The target was 5-hydroxyisourate hydrolase.

Target sequence: MTQGYLTTHVLDTASGQPAGGMAISLYRLEGENRTKLAQVSTNTDGRTDTPILPKGECVPGTYELVFETGAYLDRIGVPAEEPRFLDHIPIRFGISDKEAHYHVPLLLSPFGFSTYRGS

Starting minibinder sequence: GSYEIHIYRFPIERDDAEPFLVELSRNYSEQMPGYELVGYKIEPVPDSEDRVTVIATVTRRVDDQ

All structures and outcomes described here came from a structure prediction model, not from experiment, and real binding may differ.

## Trial 1: Leu24

The first trial put phenylalanine in place of Leu24, a residue of the binder's helix that rested against target Thr13. The substitution was predicted to diminish binding. The model could not place the variant reliably, so crowding by the larger ring was only a possible explanation. The starting design remained the parent sequence, the one on which further substitutions were made.

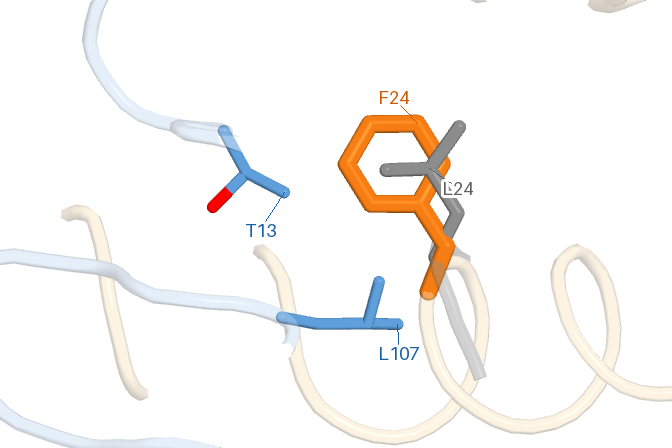
Phenylalanine (orange) in place of Leu24 (gray), with target Thr13 and Leu107 (blue). In every panel, a dashed line is a polar contact in that particular model; the discussion ignores those that don't recur across predictions.

## Trial 2: Tyr8

Glutamine went in place of Tyr8, which lay on the binder's first strand against target Ser15 and Gly16. Predicted affinity decreased. The variant's position was uncertain, but glutamine may have covered this patch less well than the flat ring.

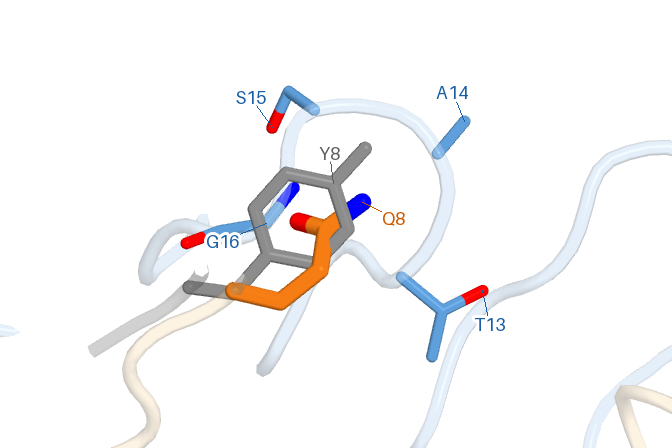
Glutamine in place of Tyr8, beside target Thr13 through Gly16.

## Trial 3: Arg9 and Tyr28

The binder received tryptophan in place of Arg9, which grazed target Gly16, and glutamate in place of Tyr28, which leaned from the helix onto target Thr13 and hydrogen-bonded to its backbone. It was predicted to bind far worse, and no trustworthy arrangement emerged. Losing the tyrosine's contacts was a plausible cause, though the tryptophan may also have contributed.

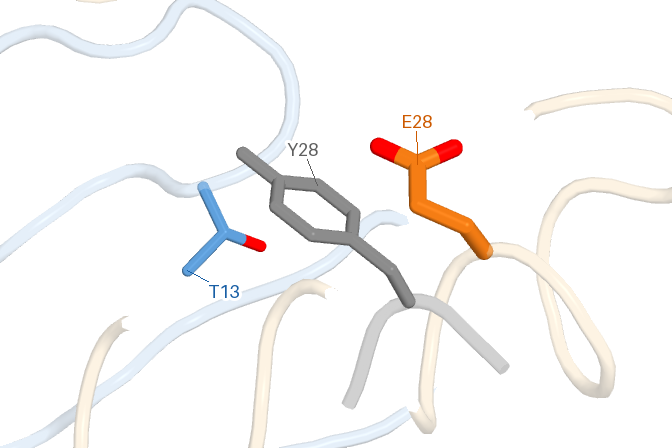
Glutamate in place of Tyr28, with target Thr13.

## Trial 4: Tyr8 and Gln31

This trial put arginine in place of Tyr8, over target Ser15 and Gly16, and lysine in place of Gln31, which met target Gly112 from the end of the helix. The variant was a poorer predicted binder.

The arginine hydrogen-bonded to the target backbone at Ala14 and Ser15, and the lysine lay along target Phe111 through Phe113. Elsewhere, binder Asn27 lost its hydrogen bond to target Thr13, and binder Arg51 its salt bridge to target Asp45. These losses may have outweighed the gains.

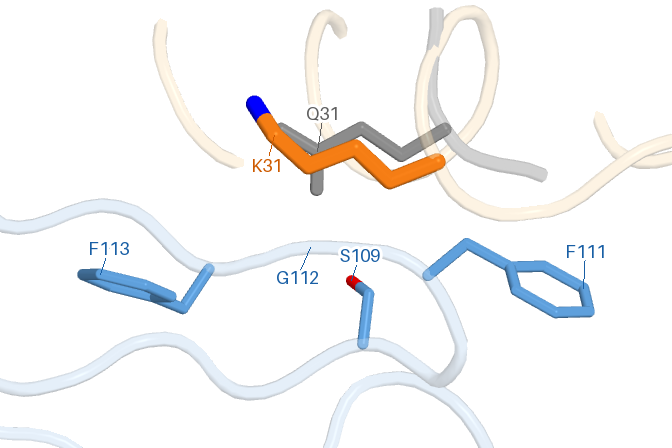
Lysine in place of Gln31, near target Ser109, Phe111, Gly112 and Phe113.

## Trial 5: Tyr8 and Arg51

Isoleucine in place of Tyr8, the ring covering target Ser15 and Gly16, came with lysine in place of Arg51, which reached from the third strand to pair with target Asp45 and touch target Arg47. The combination was expected to hurt binding. Without a dependable model of the complex, the cost could not be traced to either position.

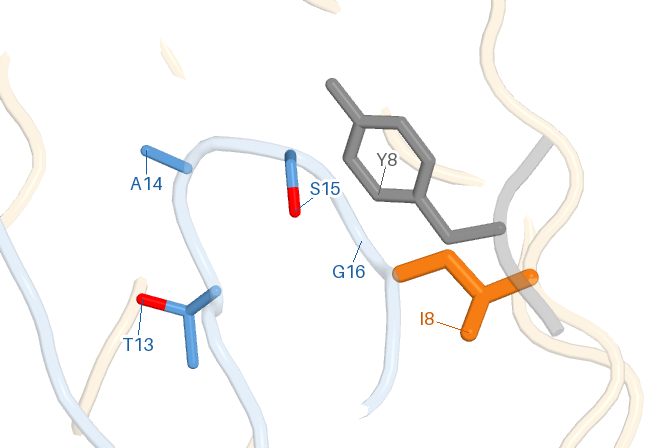
Isoleucine in place of Tyr8, with target Thr13 through Gly16.

## Trial 6: Phe20 and Tyr28

The helix took lysine in place of Phe20, which contacted target Leu11, Leu107 and Tyr116, and histidine in place of Tyr28, the partner of target Thr13. Predicted affinity decreased sharply. The new contacts were uncertain, but a charge beside two leucines would probably be costly, and the shorter histidine might miss the backbone that tyrosine reached.

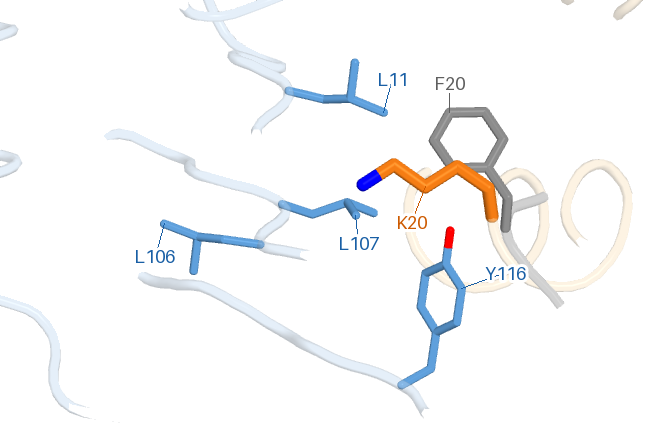
Lysine in place of Phe20, overlaid on the parent's pose, with target Leu11, Leu106, Leu107 and Tyr116.

## Trial 7: Phe10 and Glu13

On the first strand, methionine went in place of Phe10, which touched target Leu11 and Gly16, and lysine in place of Glu13, which formed a salt bridge with target Arg47 and a hydrogen bond with target His103. The pair was predicted to diminish binding and left the binder's placement unresolved. Reversing the charge beside that arginine was a likely cost, inseparable here from losing the ring.

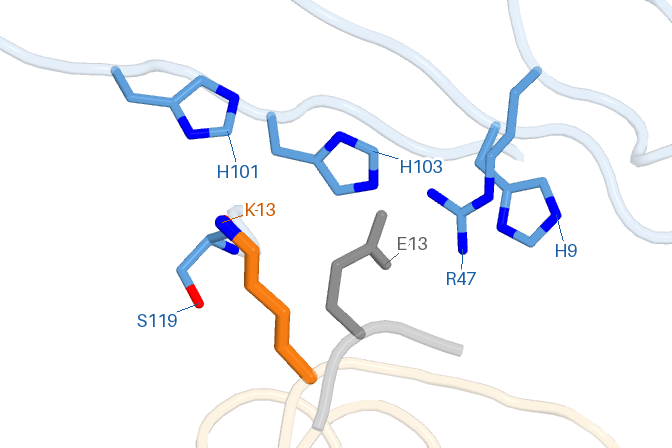
Lysine in place of Glu13, near target His9, Arg47, His103 and Ser119.

## Trial 8: Ile12 and Asp16

Valine went in place of Ile12, a strand residue brushing target His9, Leu11 and Arg47. With it came phenylalanine in place of Asp16, a helix residue that met target Tyr116 and Gly118 and hydrogen-bonded to target Ser119. The design was predicted to bind worse.

The valine remained peripheral. The phenylalanine reached target His101 and His103, while binder Glu13 lost its hold on the latter. The ring may have displaced that neighbor, besides giving up the aspartate's hydrogen bonds.

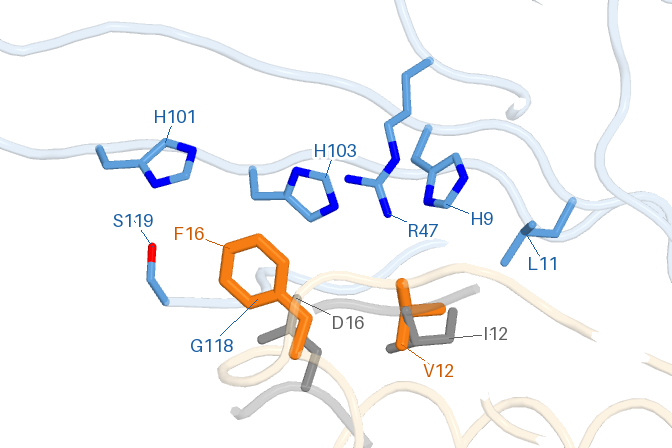
Phenylalanine in place of Asp16 and valine in place of Ile12, with target Leu11, Arg47, His101, His103 and Ser119.

## Trial 9: Tyr8 and Met32

Arginine in place of Tyr8, beside target Ser15 and Gly16, was now paired with alanine in place of Met32, a loop residue touching target Thr13, Ala14, Ser109 and Pro110. Predicted affinity was essentially unchanged, and the parent sequence was kept. The alanine retained only target Pro110, while the arginine hydrogen-bonded to the backbone of target Ala14. New polar contacts, including one between binder Glu23 and target Ser114, may have offset the lost packing.

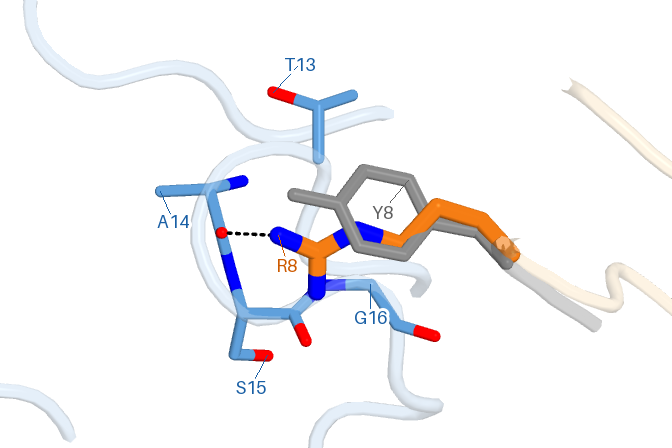
Arginine in place of Tyr8, beside target Thr13 through Gly16.

## Trial 10: Arg9

Serine went in place of Arg9, which only skimmed target Gly16. This made a poorer predicted binder. The serine skimmed the same glycine and no contact was lost, so the contacts did not explain the result.

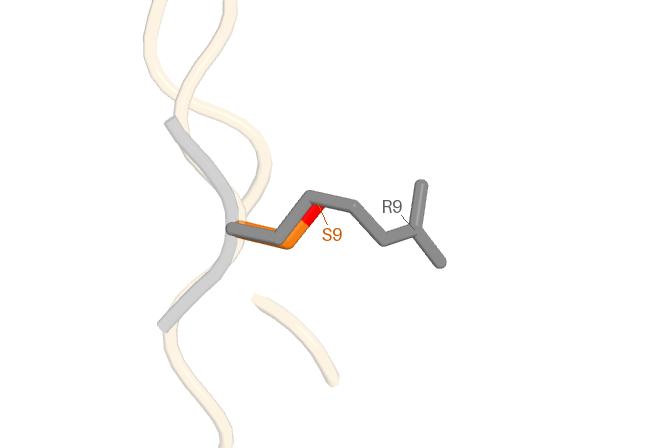
Serine in place of Arg9, with no target residue close enough to draw.

## Trial 11: Pro19

Isoleucine went in place of Pro19, a helix residue that scarcely reached target Tyr116. The substitution was predicted to boost binding, and the variant became the parent sequence.

The isoleucine settled against that tyrosine, and its larger nonpolar surface probably suited the ring. Removing proline may also have let the helix adjust: binder Glu23 and Gln31 gained hydrogen bonds to target Ser114 and Ser109, respectively, while binder Asn27 lost its bond to target Thr13.

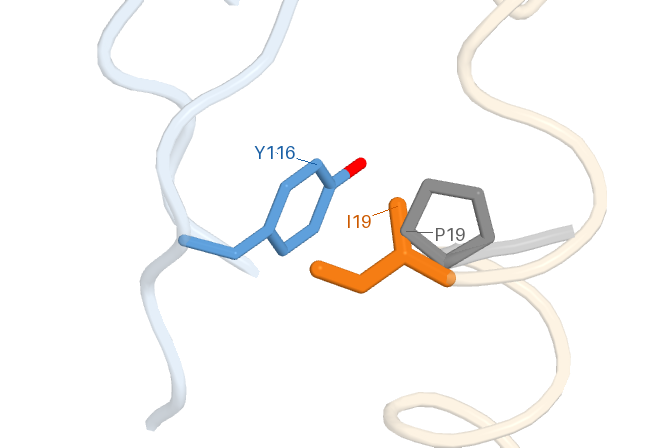
Isoleucine in place of Pro19, with target Tyr116.

## Trial 12: Phe10 and Ile19

This trial put valine in place of Phe10, then touching target Leu11, Gly16 and Gln17, and leucine in place of Ile19, against target Tyr116. Predicted affinity decreased. The leucine kept its partner, but the valine reached only target Leu11, and binder Glu13 let go of target His103. The smaller strand residue seemed the likelier cause, though it was not tested alone.

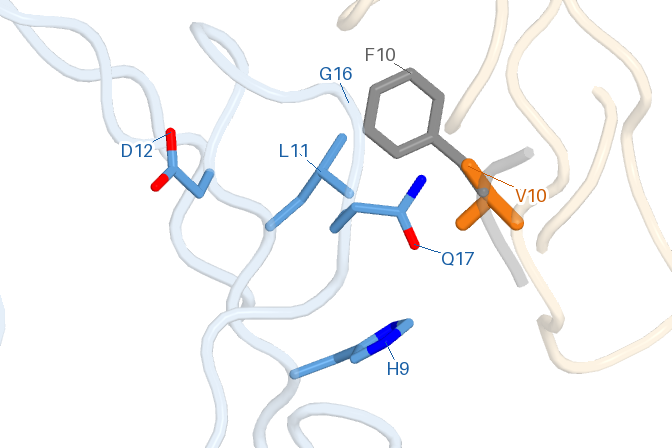
Valine in place of Phe10, near target Leu11, Gly16 and Gln17.

## Trial 13: Tyr8 and Leu24

Isoleucine in place of Tyr8, over target Ser15 and Gly16, was combined with phenylalanine in place of Leu24, against target Thr13. The result was a much poorer predicted binder. The isoleucine kept only the glycine, and the phenylalanine still met the threonine. Hydrogen bonds to target His103 and Ser114 disappeared, suggesting that the new shapes disturbed the wider fit.

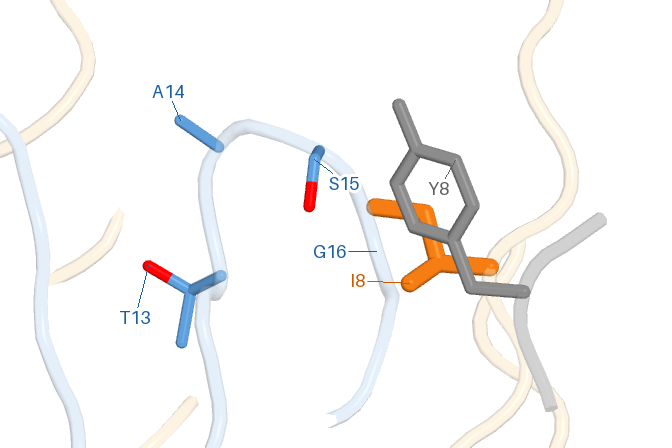
Isoleucine in place of Tyr8, alongside target Thr13 through Gly16.

## Trial 14: Tyr8 and Ile12

The first strand took phenylalanine in place of Tyr8, on target Ser15 and Gly16, and valine in place of Ile12, in faint contact with target Leu11, Arg47 and Tyr116. Predicted affinity increased, and both substitutions entered the parent sequence.

The phenylalanine preserved the tyrosine's contacts, the valine stayed marginal, and binder Phe10 gained contact with target Thr13. The tyrosine's hydroxyl appeared dispensable, although either substitution could have supplied the benefit.

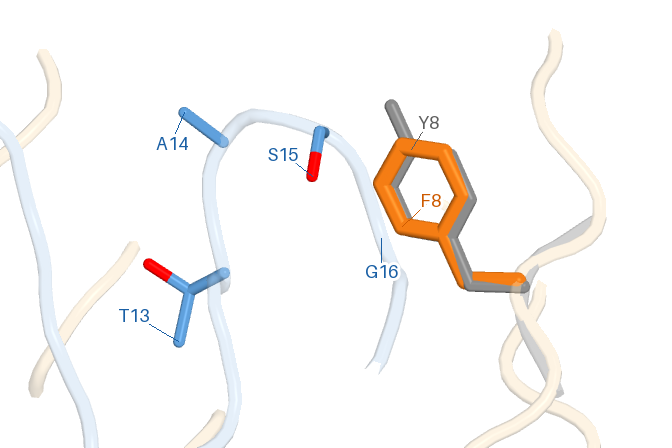
Phenylalanine in place of Tyr8, with target Thr13 through Gly16.

## Trial 15: Asn27 and Tyr35

Isoleucine went in place of Asn27, a helix residue then hydrogen-bonded to target Ser109 and Ser114, and leucine in place of Tyr35, which grazed target Ala14 from the second strand. The variant was predicted to bind better and became the parent sequence.

The isoleucine nestled among target Thr13, Leu107 and Ser114, while the leucine hardly touched the target. Binder Pro11 gained contact with target His9 and Leu11, and binder Arg60 hydrogen-bonded to the backbone of target Ala14. Nonpolar packing beside target Leu107 may have been worth more than the asparagine's hydrogen bonds, but neither substitution was isolated.

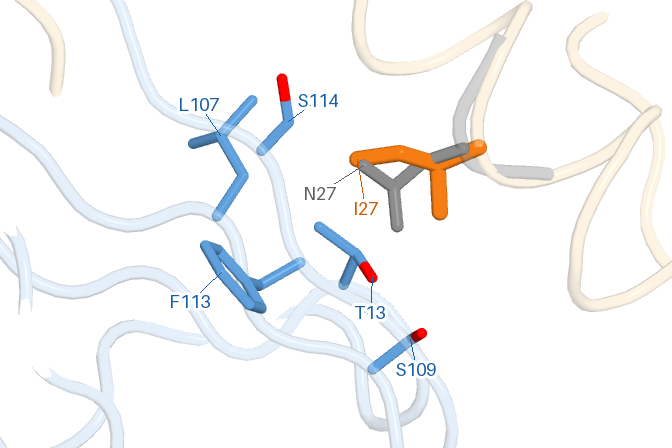
Isoleucine in place of Asn27, among target Thr13, Leu107, Ser109 and Ser114.

## Trial 16: Phe20

Tyrosine went in place of Phe20, which sat on target Leu11 and Leu107. Adding this one hydroxyl was predicted to diminish binding greatly. The ring still met both leucines, but binder Pro11 lost target His9 and binder Arg60 lost its hydrogen bond. The likely penalty was burying a polar group in a nonpolar patch with nothing to bond to.

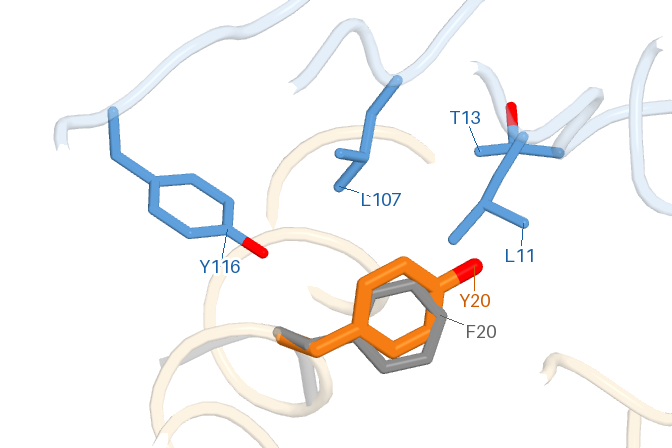
Tyrosine in place of Phe20, with target Leu11, Thr13, Leu107 and Tyr116.

## Trial 17: Glu13 and Gln31

Glutamine went in place of Glu13, the partner of target Arg47 and His103, and glycine in place of Gln31, which hydrogen-bonded to target Ser109 and touched target Gly112. These substitutions were expected to hurt binding. The new glutamine bonded instead to the backbone of target Ser119, and the glycine merely brushed target Phe111. The lost salt bridge, the lost hydrogen bonds and a more flexible helix end could all have contributed.

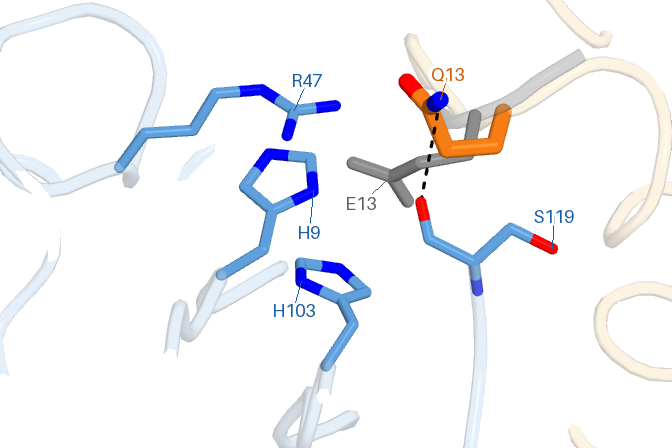
Glutamine in place of Glu13, with target His9, Arg47, His103 and Ser119.

## Trial 18: Ile27 and Gln31

The helix received phenylalanine in place of Ile27, against target Thr13, Leu107 and Ser114, and histidine in place of Gln31, beside target Ser109 and Gly112. The design was predicted to bind far worse.

The phenylalanine spread toward target Leu108 and Phe113, but the histidine made no hydrogen bond to target Ser109. Binder Glu23 also lost target Ser114, and binder Met32 lost target Thr13. The two rings may have been too bulky for their neighbors to stay seated.

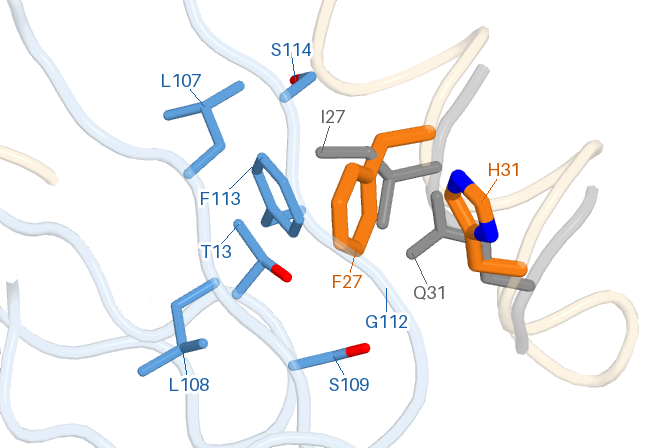
Phenylalanine in place of Ile27 and histidine in place of Gln31, near target Thr13, Leu107, Ser109, Gly112 and Ser114.

## What the predictions favored

The best design came from trial 15 and was a far better predicted binder than the start. It carried forward Phe8, Val12, Ile19, Ile27 and Leu35.

Final sequence: GSYEIHIFRFPVERDDAEIFLVELSRIYSEQMPGLELVGYKIEPVPDSEDRVTVIATVTRRVDDQ

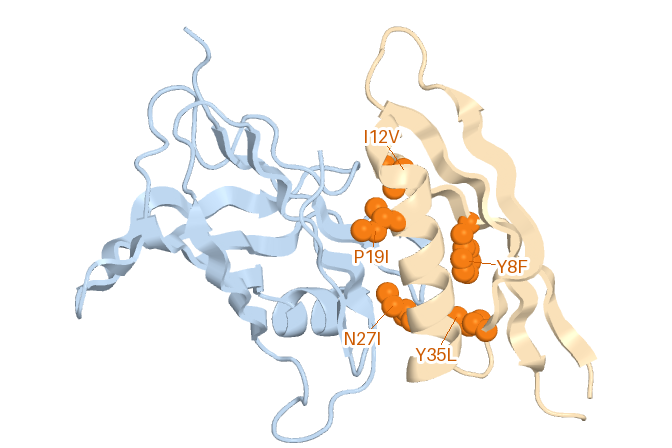
The final complex, with the target pale blue, the binder pale orange and the side chains that differ from the start as orange spheres.

The predictions favored a nonpolar center on the binder's helix: Phe20 on target Leu11 and Leu107, Ile19 on target Tyr116, and the medium-sized Leu24 and Ile27 around target Thr13, whose backbone bonded to binder Tyr28. On the first strand they favored the rings of Phe8 and Phe10, along with Pro11, covering the target stretch from His9 to Pro18.

Polar side chains completed the modeled interface. Binder Glu13 offered a negative charge to target Arg47, while binder Asp16, Glu23 and Gln31 hydrogen-bonded to target Ser119, Ser114 and Ser109, respectively.

Single substitutions in the binder argued most strongly against a hydroxyl on the ring at position 20, and also against phenylalanine at 24, glutamine at 8 and serine at 9. With less certainty, because the substitutions came in pairs, the predictions disfavored removing the acids at 13 and 16, replacing Phe10, Tyr28 or Gln31, and placing a bulky ring at 27.